Stepwise changes to a minibinder for a bacterial VRR-NUC domain-containing protein

The target is a VRR-NUC domain-containing protein from bacteria.

Target sequence: MAKQERLTEERVQINIVDYLKLQYPSALYTATMGGQFQRHYSQRLKAKRTGYLKGVSDLLIFEPNETYYGLFIELKKDKKSYPTKEQKIFIENALKRGYYAICCKGFDHCREIIDKYFNNEL

Starting binder sequence: SRERRVLRLILRYYRGLLDSGQEDLREDRRAYRRAGGRERRRLAEEMRGIRAHIAETQAKIAELERLLA

Structure prediction before any mutation:
Amino acid sequence: MAKQERLTEERVQINIVDYLKLQYPSALYTATMGGQFQRHYSQRLKAKRTGYLKGVSDLLIFEPNETYYGLFIELKKDKKSYPTKEQKIFIENALKRGYYAICCKGFDHCREIIDKYFNNEL
Amino acid sequence: SRERRVLRLILRYYRGLLDSGQEDLREDRRAYRRAGGRERRRLAEEMRGIRAHIAETQAKIAELERLLA
Repeated sequence: MAKQERLTEERVQINIVDYLKLQYPSALYTATMGGQFQRHYSQRLKAKRTGYLKGVSDLLIFEPNETYYGLFIELKKDKKSYPTKEQKIFIENALKRGYYAICCKGFDHCREIIDKYFNNEL
Repeated sequence: SRERRVLRLILRYYRGLLDSGQEDLREDRRAYRRAGGRERRRLAEEMRGIRAHIAETQAKIAELERLLA
């Protein structure tokens, strides 16, 4: 039986980056590598000591708009995935410092947020 | 004040999380009523996670509302 497969978080992020390259080609942004390379204690210690912040959002966009200094996005593949405690704390801290920060669920939601941000509609 | 404006932004963020979680729970409840066997078991586990998320989010909202009162 073939079910419609849901996109992985990785695929969603790839699609969003492709969208940024197409629609906002001069924007300054970066992904973060999160916990991808921190499965061993020594890797976790090295990440912490070199300044990795647990909970950092997946995509950091450093283009200011009329209201905010930048847009930080925690990406989830679908609407039944939720941010961790550390991810929520990072979003709160970013909001406190004049960044817009949000958890987006899926490509369509994330694209809408990005467009609204660049149009000063957030 | 600036501090209160930031608290309202955070509250809006958490209210969005709550609304999304409650919608997810409603969807799973409907699917659970139609499901049987393994799918019913999977949905029950998923709903436990959604309910935990909702409860945590409601607690955070209540804290923020007290700060803004």

All structures and outcomes here are predictions from a structural model, and none has been verified by measurement.

1. The first step changes the binder's first helix: L to P at position 9 and Y to R at position 14. L9 grazes target Y68 and L95, while Y14 hydrogen-bonds to target E92. The predicted verdict is a severely impaired binder. The model cannot place it reliably. Proline may disrupt the helix, but its effect cannot be separated from the loss of the tyrosine.

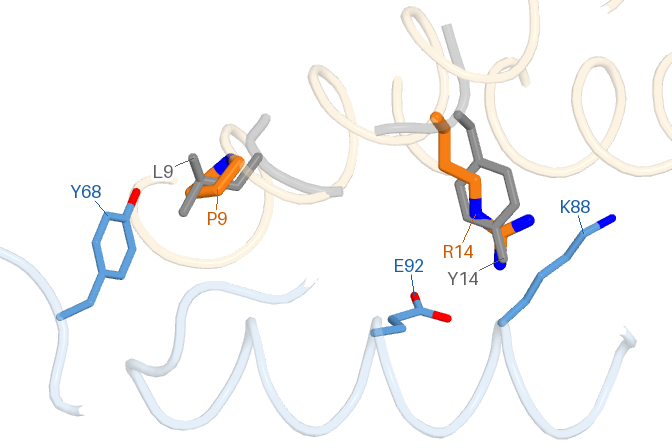
L to P at position 9 and Y to R at position 14 near target Y68, K88 and E92, with old side chains gray, new ones orange and target residues blue. Throughout, dashed lines are the polar contacts of just the one model drawn; the description keeps to bonds found in a majority of the models.

2. In the second helix, the replacements are G to R at position 49 and H to F at position 53. G49 has no lasting target contact, and H53 rests against target Y82. The pair is a predicted improvement and becomes the working design. F53 stays against Y82 and R49 brushes target K80, although binder E27 loses its salt bridge to target K79. Phenylalanine may be a better nonpolar partner for the tyrosine ring, or replacing glycine may steady the helix.

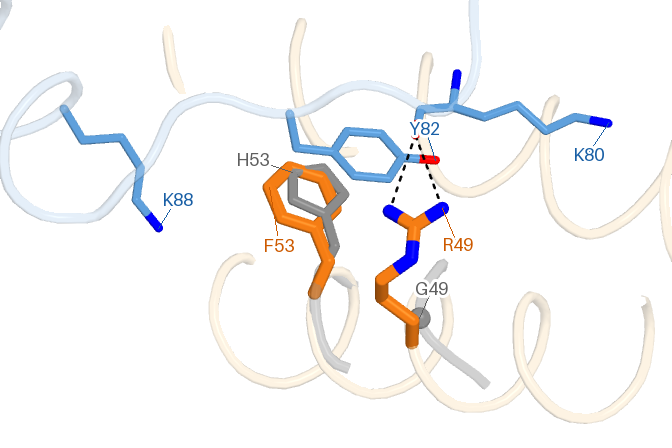
G to R at position 49 and H to F at position 53, with target K80, Y82 and K88.

3. Next comes K to R at position 60, where the binder's lysine forms a salt bridge with target E92. Predicted affinity is badly compromised. R60 keeps the bridge but brings its positive charge close to target K96. That repulsion may explain why such a conservative replacement costs so much.

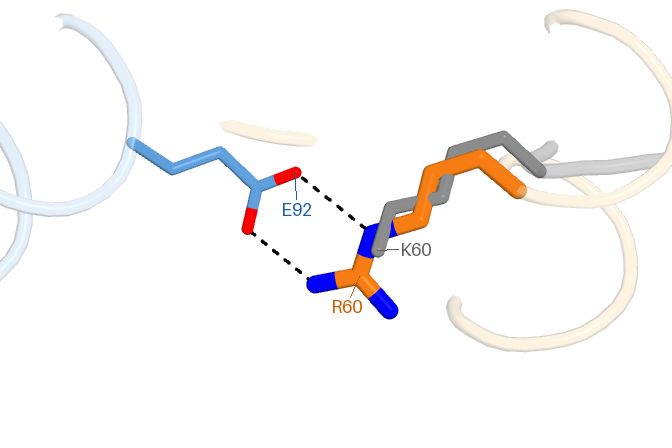
K to R at position 60, with target E92.

4. This step combines L to F at position 9 with Y to F at position 14. L9 lightly touches target Y68 and L95; Y14 lies against target K88 and E92, hydrogen-bonding to the latter. The modelled hold on the target is far looser. No dependable bound arrangement emerges. Phenylalanine lacks the hydroxyl for that hydrogen bond, though added bulk at position 9 could also be responsible.

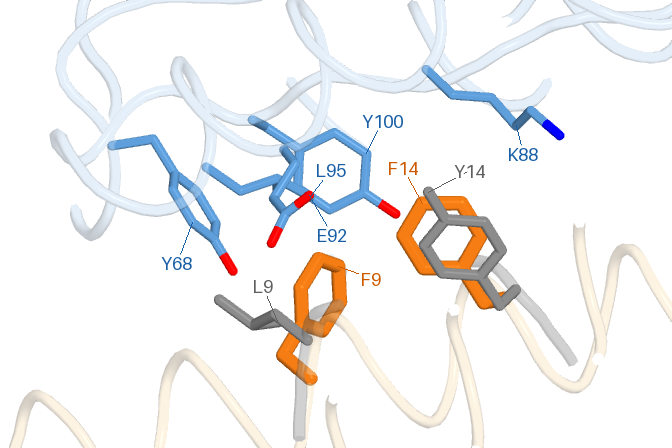
L to F at position 9 and Y to F at position 14, with target Y68, K88, E92, L95 and Y100.

5. The replacements are I to V at position 10 and K to E at position 60. I10 nestles against target E92, L95 and K96, and K60 pairs with E92. With these changes, predicted binding weakens sharply. The shorter V10 no longer reaches K96, and E60 pairs with target K88 instead. A few new contacts elsewhere apparently cannot offset the reduced packing and the loss of E92's positive partner.

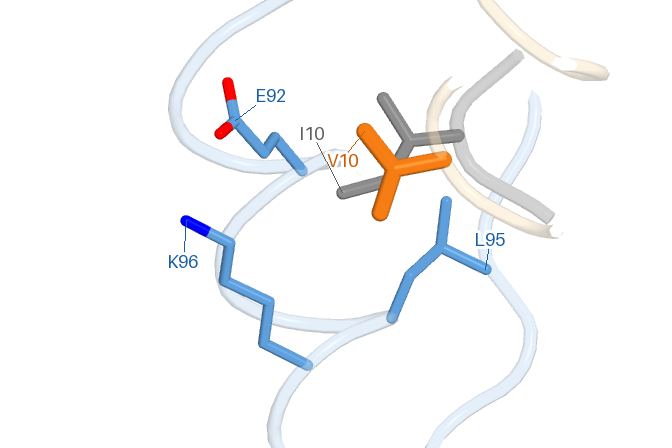
I to V at position 10, with target E92, L95 and K96.

6. Here the binder takes Y to R at position 13 and D to P at position 24. Y13 touches target I91 and I102. D24 contacts target K79 and K80, hydrogen-bonds to Y82 and forms a salt bridge with K105. The model suggests that this variant binds much less strongly than the working design. Its placement is uncertain. Arginine probably suits the isoleucines poorly, while proline removes the carboxylate and may bend the helix.

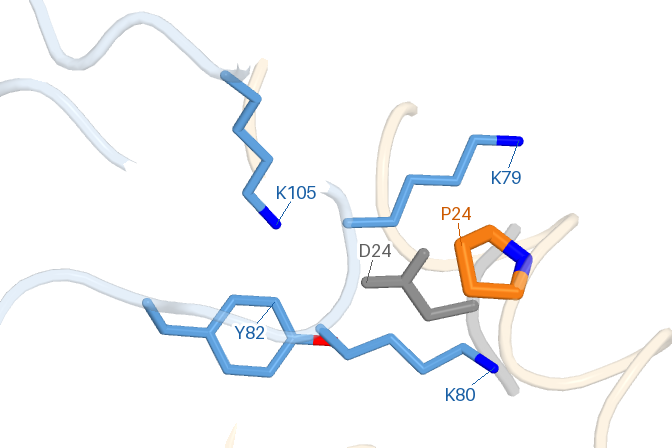
D to P at position 24, laid onto the earlier design's pose, with target K79, K80, Y82 and K105.

7. This step tries S to W at position 20 and E to W at position 27. S20 hydrogen-bonds to target K105, and E27 forms a salt bridge with target K80. The computed verdict is a roughly equivalent binder, so the working design stays. W20 spreads across target K76, Y82, C103 and K105, while W27 only skims K79 and K80. The extra packing may balance the lost polar bonds.

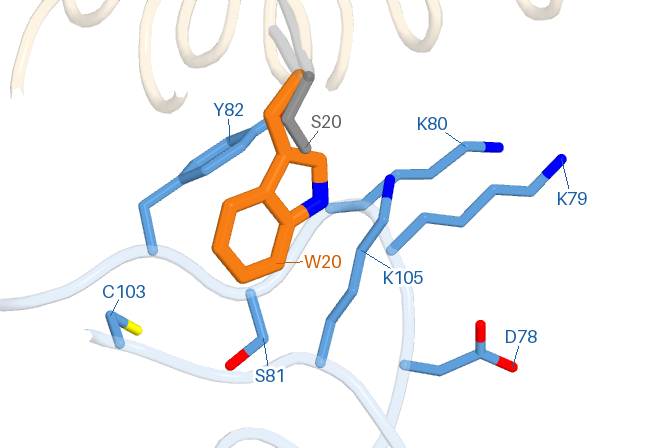
S to W at position 20, with target residues including Y82, C103 and K105.

8. Next are G to I at position 21 and F to E at position 53. G21 just reaches target Y82, and F53 rests against it. The prediction is a large regression from the working design. Both new side chains contact Y82, and E53 forms a salt bridge with target K88 while binder E56 loses its own. Trading one bridge for another probably does little to repay the loss of an aromatic partner for Y82, and I21 may also crowd the site.

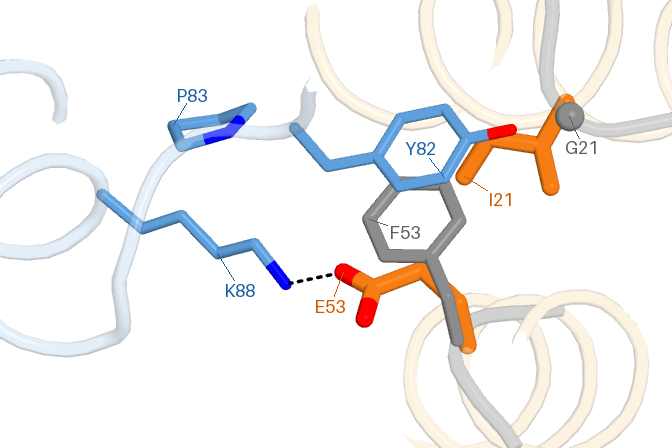
G to I at position 21 and F to E at position 53, with target Y82, P83 and K88.

9. The binder now receives E to D at position 23 and D to A at position 24. E23 has no consistent target partner, whereas D24 engages target K79, K80, Y82 and K105. Computed affinity is heavily compromised. D23 makes slight contact with K79, and A24 touches only K80. Losing the hydrogen bond to Y82 and the salt bridge to K105 is the likeliest cause, though it is not tested alone.

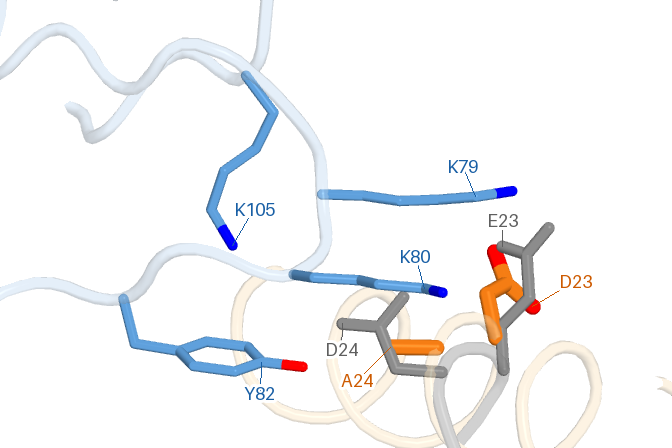
E to D at position 23 and D to A at position 24, with target K79, K80, Y82 and K105.

10. This step pairs V to A at position 6 with S to D at position 20. V6 sits against target K96, and S20 hydrogen-bonds to target K105. The predicted hold is tighter, and both replacements enter the working design. A6 still touches K96, while D20 forms a salt bridge with K105. The added charge attraction plausibly helps, as may alanine's preference for helices.

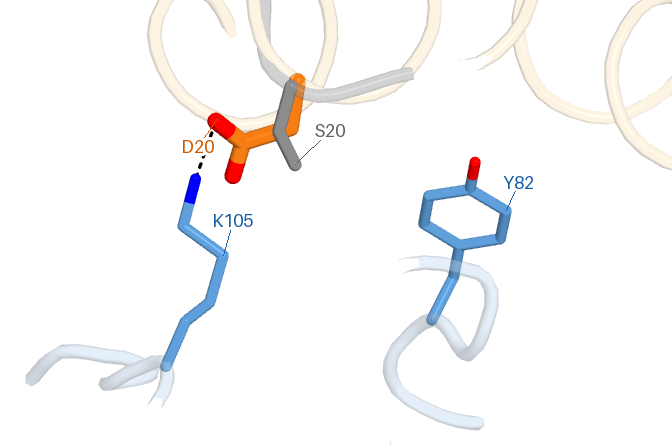
S to D at position 20, with target Y82 and K105.

11. The single replacement is D to I at position 28, where the binder's aspartate forms a salt bridge with target K80. With isoleucine, modelled binding weakens greatly. The model finds no trustworthy placement for the binder. A hydrocarbon side chain cannot pair with lysine's charge, which suggests that this bridge is an important anchor.

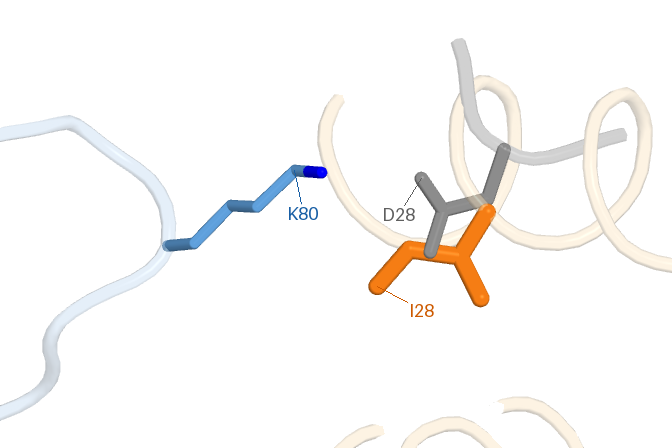
D to I at position 28, with target K80.

12. Next is Y to F at position 13, where the binder's tyrosine leans on target I91. This variant is expected to bind more strongly, and it becomes the working design. F13 keeps I91 and also contacts target K88. Only a hydroxyl has been removed, so a fully nonpolar ring probably fits better against the isoleucine and the lysine's hydrocarbon stem.

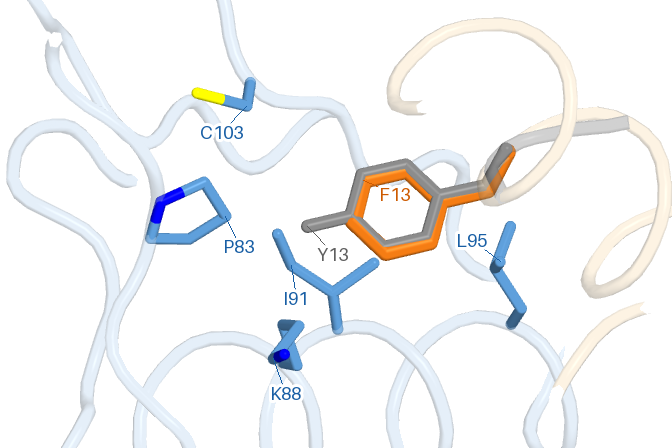
Y to F at position 13, with target residues including K88, I91 and L95.

13. The replacements are L to Y at position 17 and I to L at position 50. L17 fits against target P83 and K88, and I50 against target Y82. The predicted verdict is a greatly impaired binder. Y17 keeps both partners, but L50 scarcely reaches Y82. Along the first helix, I10 loses target L95 and K96 and F13 loses K88, while A6 and F13 gain L95. The larger ring may be shifting this helix as the second helix loosens its grip.

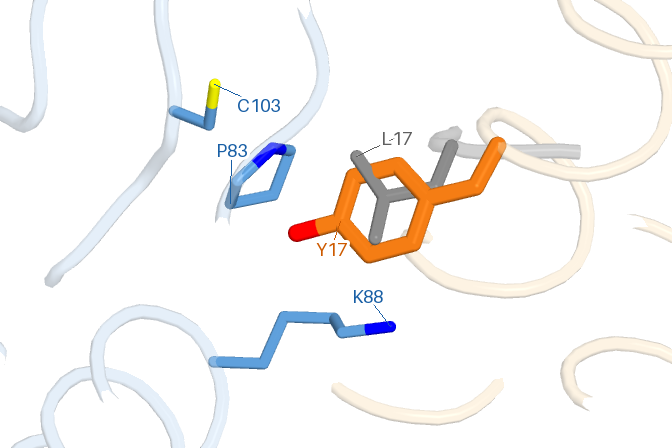
L to Y at position 17, with target P83, K88 and C103.

14. This step makes A to F at position 6 and D to N at position 24. A6 touches target K96; D24 contacts target K80 and bonds to Y82 and K105. The result is a computed regression from the working design. F6 still meets K96. N24 keeps the Y82 hydrogen bond and adds one to the backbone of target K79, but cannot form the K105 salt bridge. Binder E27 also loses its bridge to K80. The missing charge at position 24 may matter, although F6 could contribute.

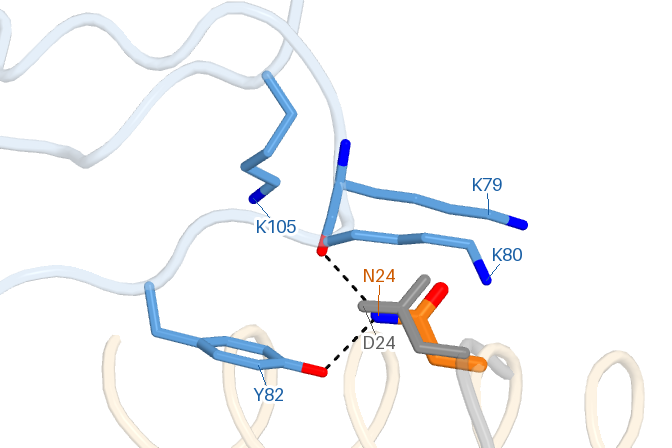
D to N at position 24, with target K79, K80, Y82 and K105.

15. Now come L to W at position 17 and R to E at position 49. L17 contacts target P83 and K88, and R49 hydrogen-bonds to the backbone of target K80. Predicted affinity falls steeply. W17 additionally reaches target I91, and E49 forms a salt bridge with K80. However, binder R12, F13 and D20 lose contacts with target Y100, K88 and K105, respectively. As in step 13, a large ring at position 17 may displace its neighbors.

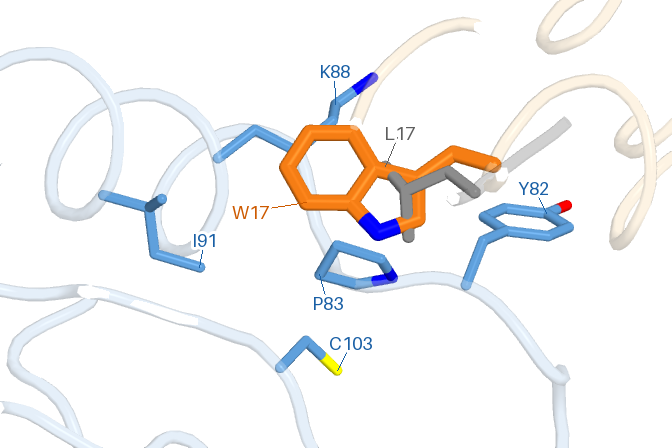
L to W at position 17, with target residues including P83, K88 and I91.

16. The replacements are R to E at position 2 and Y to L at position 14. R2 brushes target K96 and R97, while Y14 lies against target K88 and E92 and hydrogen-bonds to E92. The modelled hold is looser. E2 finds no stable partner, and L14 retains only a glancing contact with E92. The loss of tyrosine's ring and hydroxyl is a likely explanation, consistent with steps 1 and 4.

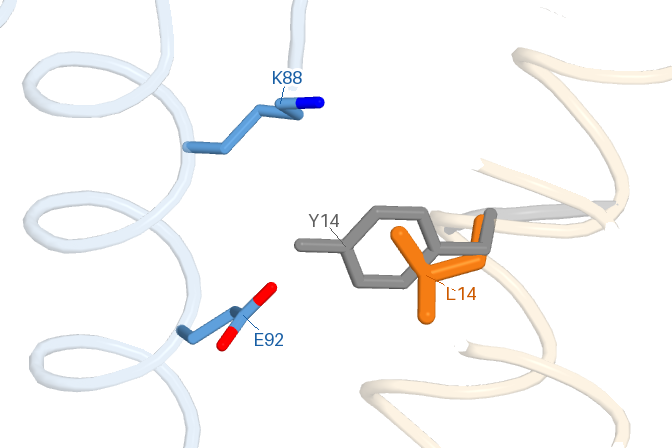
Y to L at position 14, with target K88 and E92.

17. This step restores two starting residues: F to Y at position 13 and F to H at position 53. F13 contacts target K88 and I91, and F53 contacts target Y82. With both reversed, predicted binding weakens greatly. H53 still meets Y82, but Y13 keeps only I91. Binder Y14 also loses K88, and R12 loses its hydrogen bond to target Y100. This agrees with step 12 on position 13, while leaving the share due to position 53 unresolved.

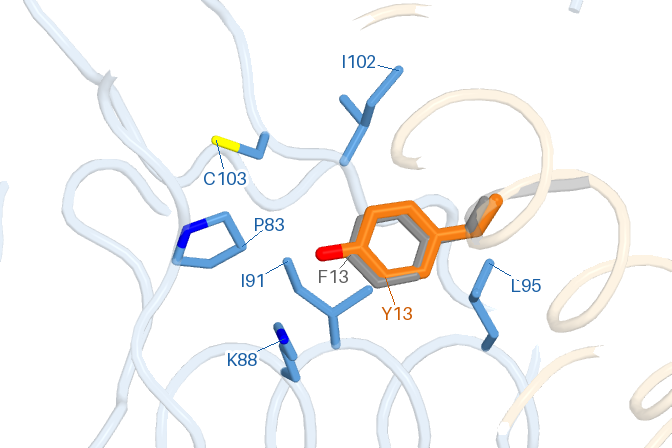
F to Y at position 13, with target residues including K88, I91 and L95.

The best design overall is the working design from step 12, which is predicted to bind far better than the start, with a confidently modelled interface. It carries V to A at position 6, Y to F at position 13, S to D at position 20, G to R at position 49 and H to F at position 53.

Final binder sequence: SRERRALRLILRFYRGLLDDGQEDLREDRRAYRRAGGRERRRLAEEMRRIRAFIAETQAKIAELERLLA

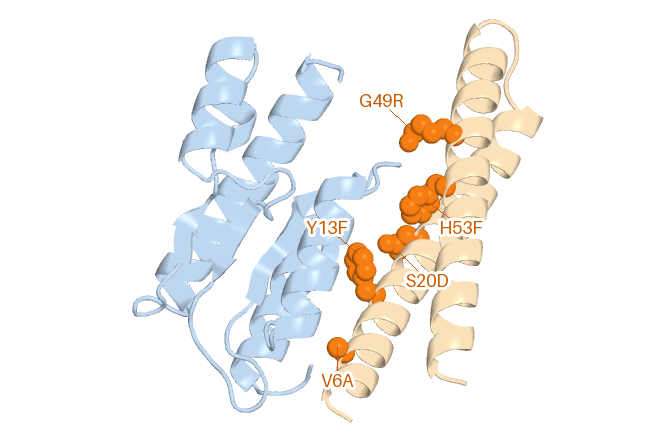
The final complex, with the target pale blue, the binder pale orange and side chains that differ from the start shown as orange spheres.

For this target, the predictions favor well-fitted nonpolar side chains along the binder's first helix: I10 against target E92, L95 and K96, F13 against K88 and I91, and L17 against P83 and K88. On the second helix, I50 and F53 cover target Y82. Of these, only the preference for F13 is tested alone.

The predictions also favor specific polar partners. Target E92 takes a hydrogen bond from binder Y14 and a salt bridge from K60, while target K88 pairs with binder E56. Target K80 and K105 suit acidic residues at binder positions 20, 24, 27 and 28, especially D24 and D28, although D20's salt bridge is not consistently present.

The clearest replacements to avoid are arginine at position 60 and isoleucine at position 28. Paired replacements also argue, less directly, against proline in the first helix, large rings at position 17, and giving up Y14 or the charge of D24.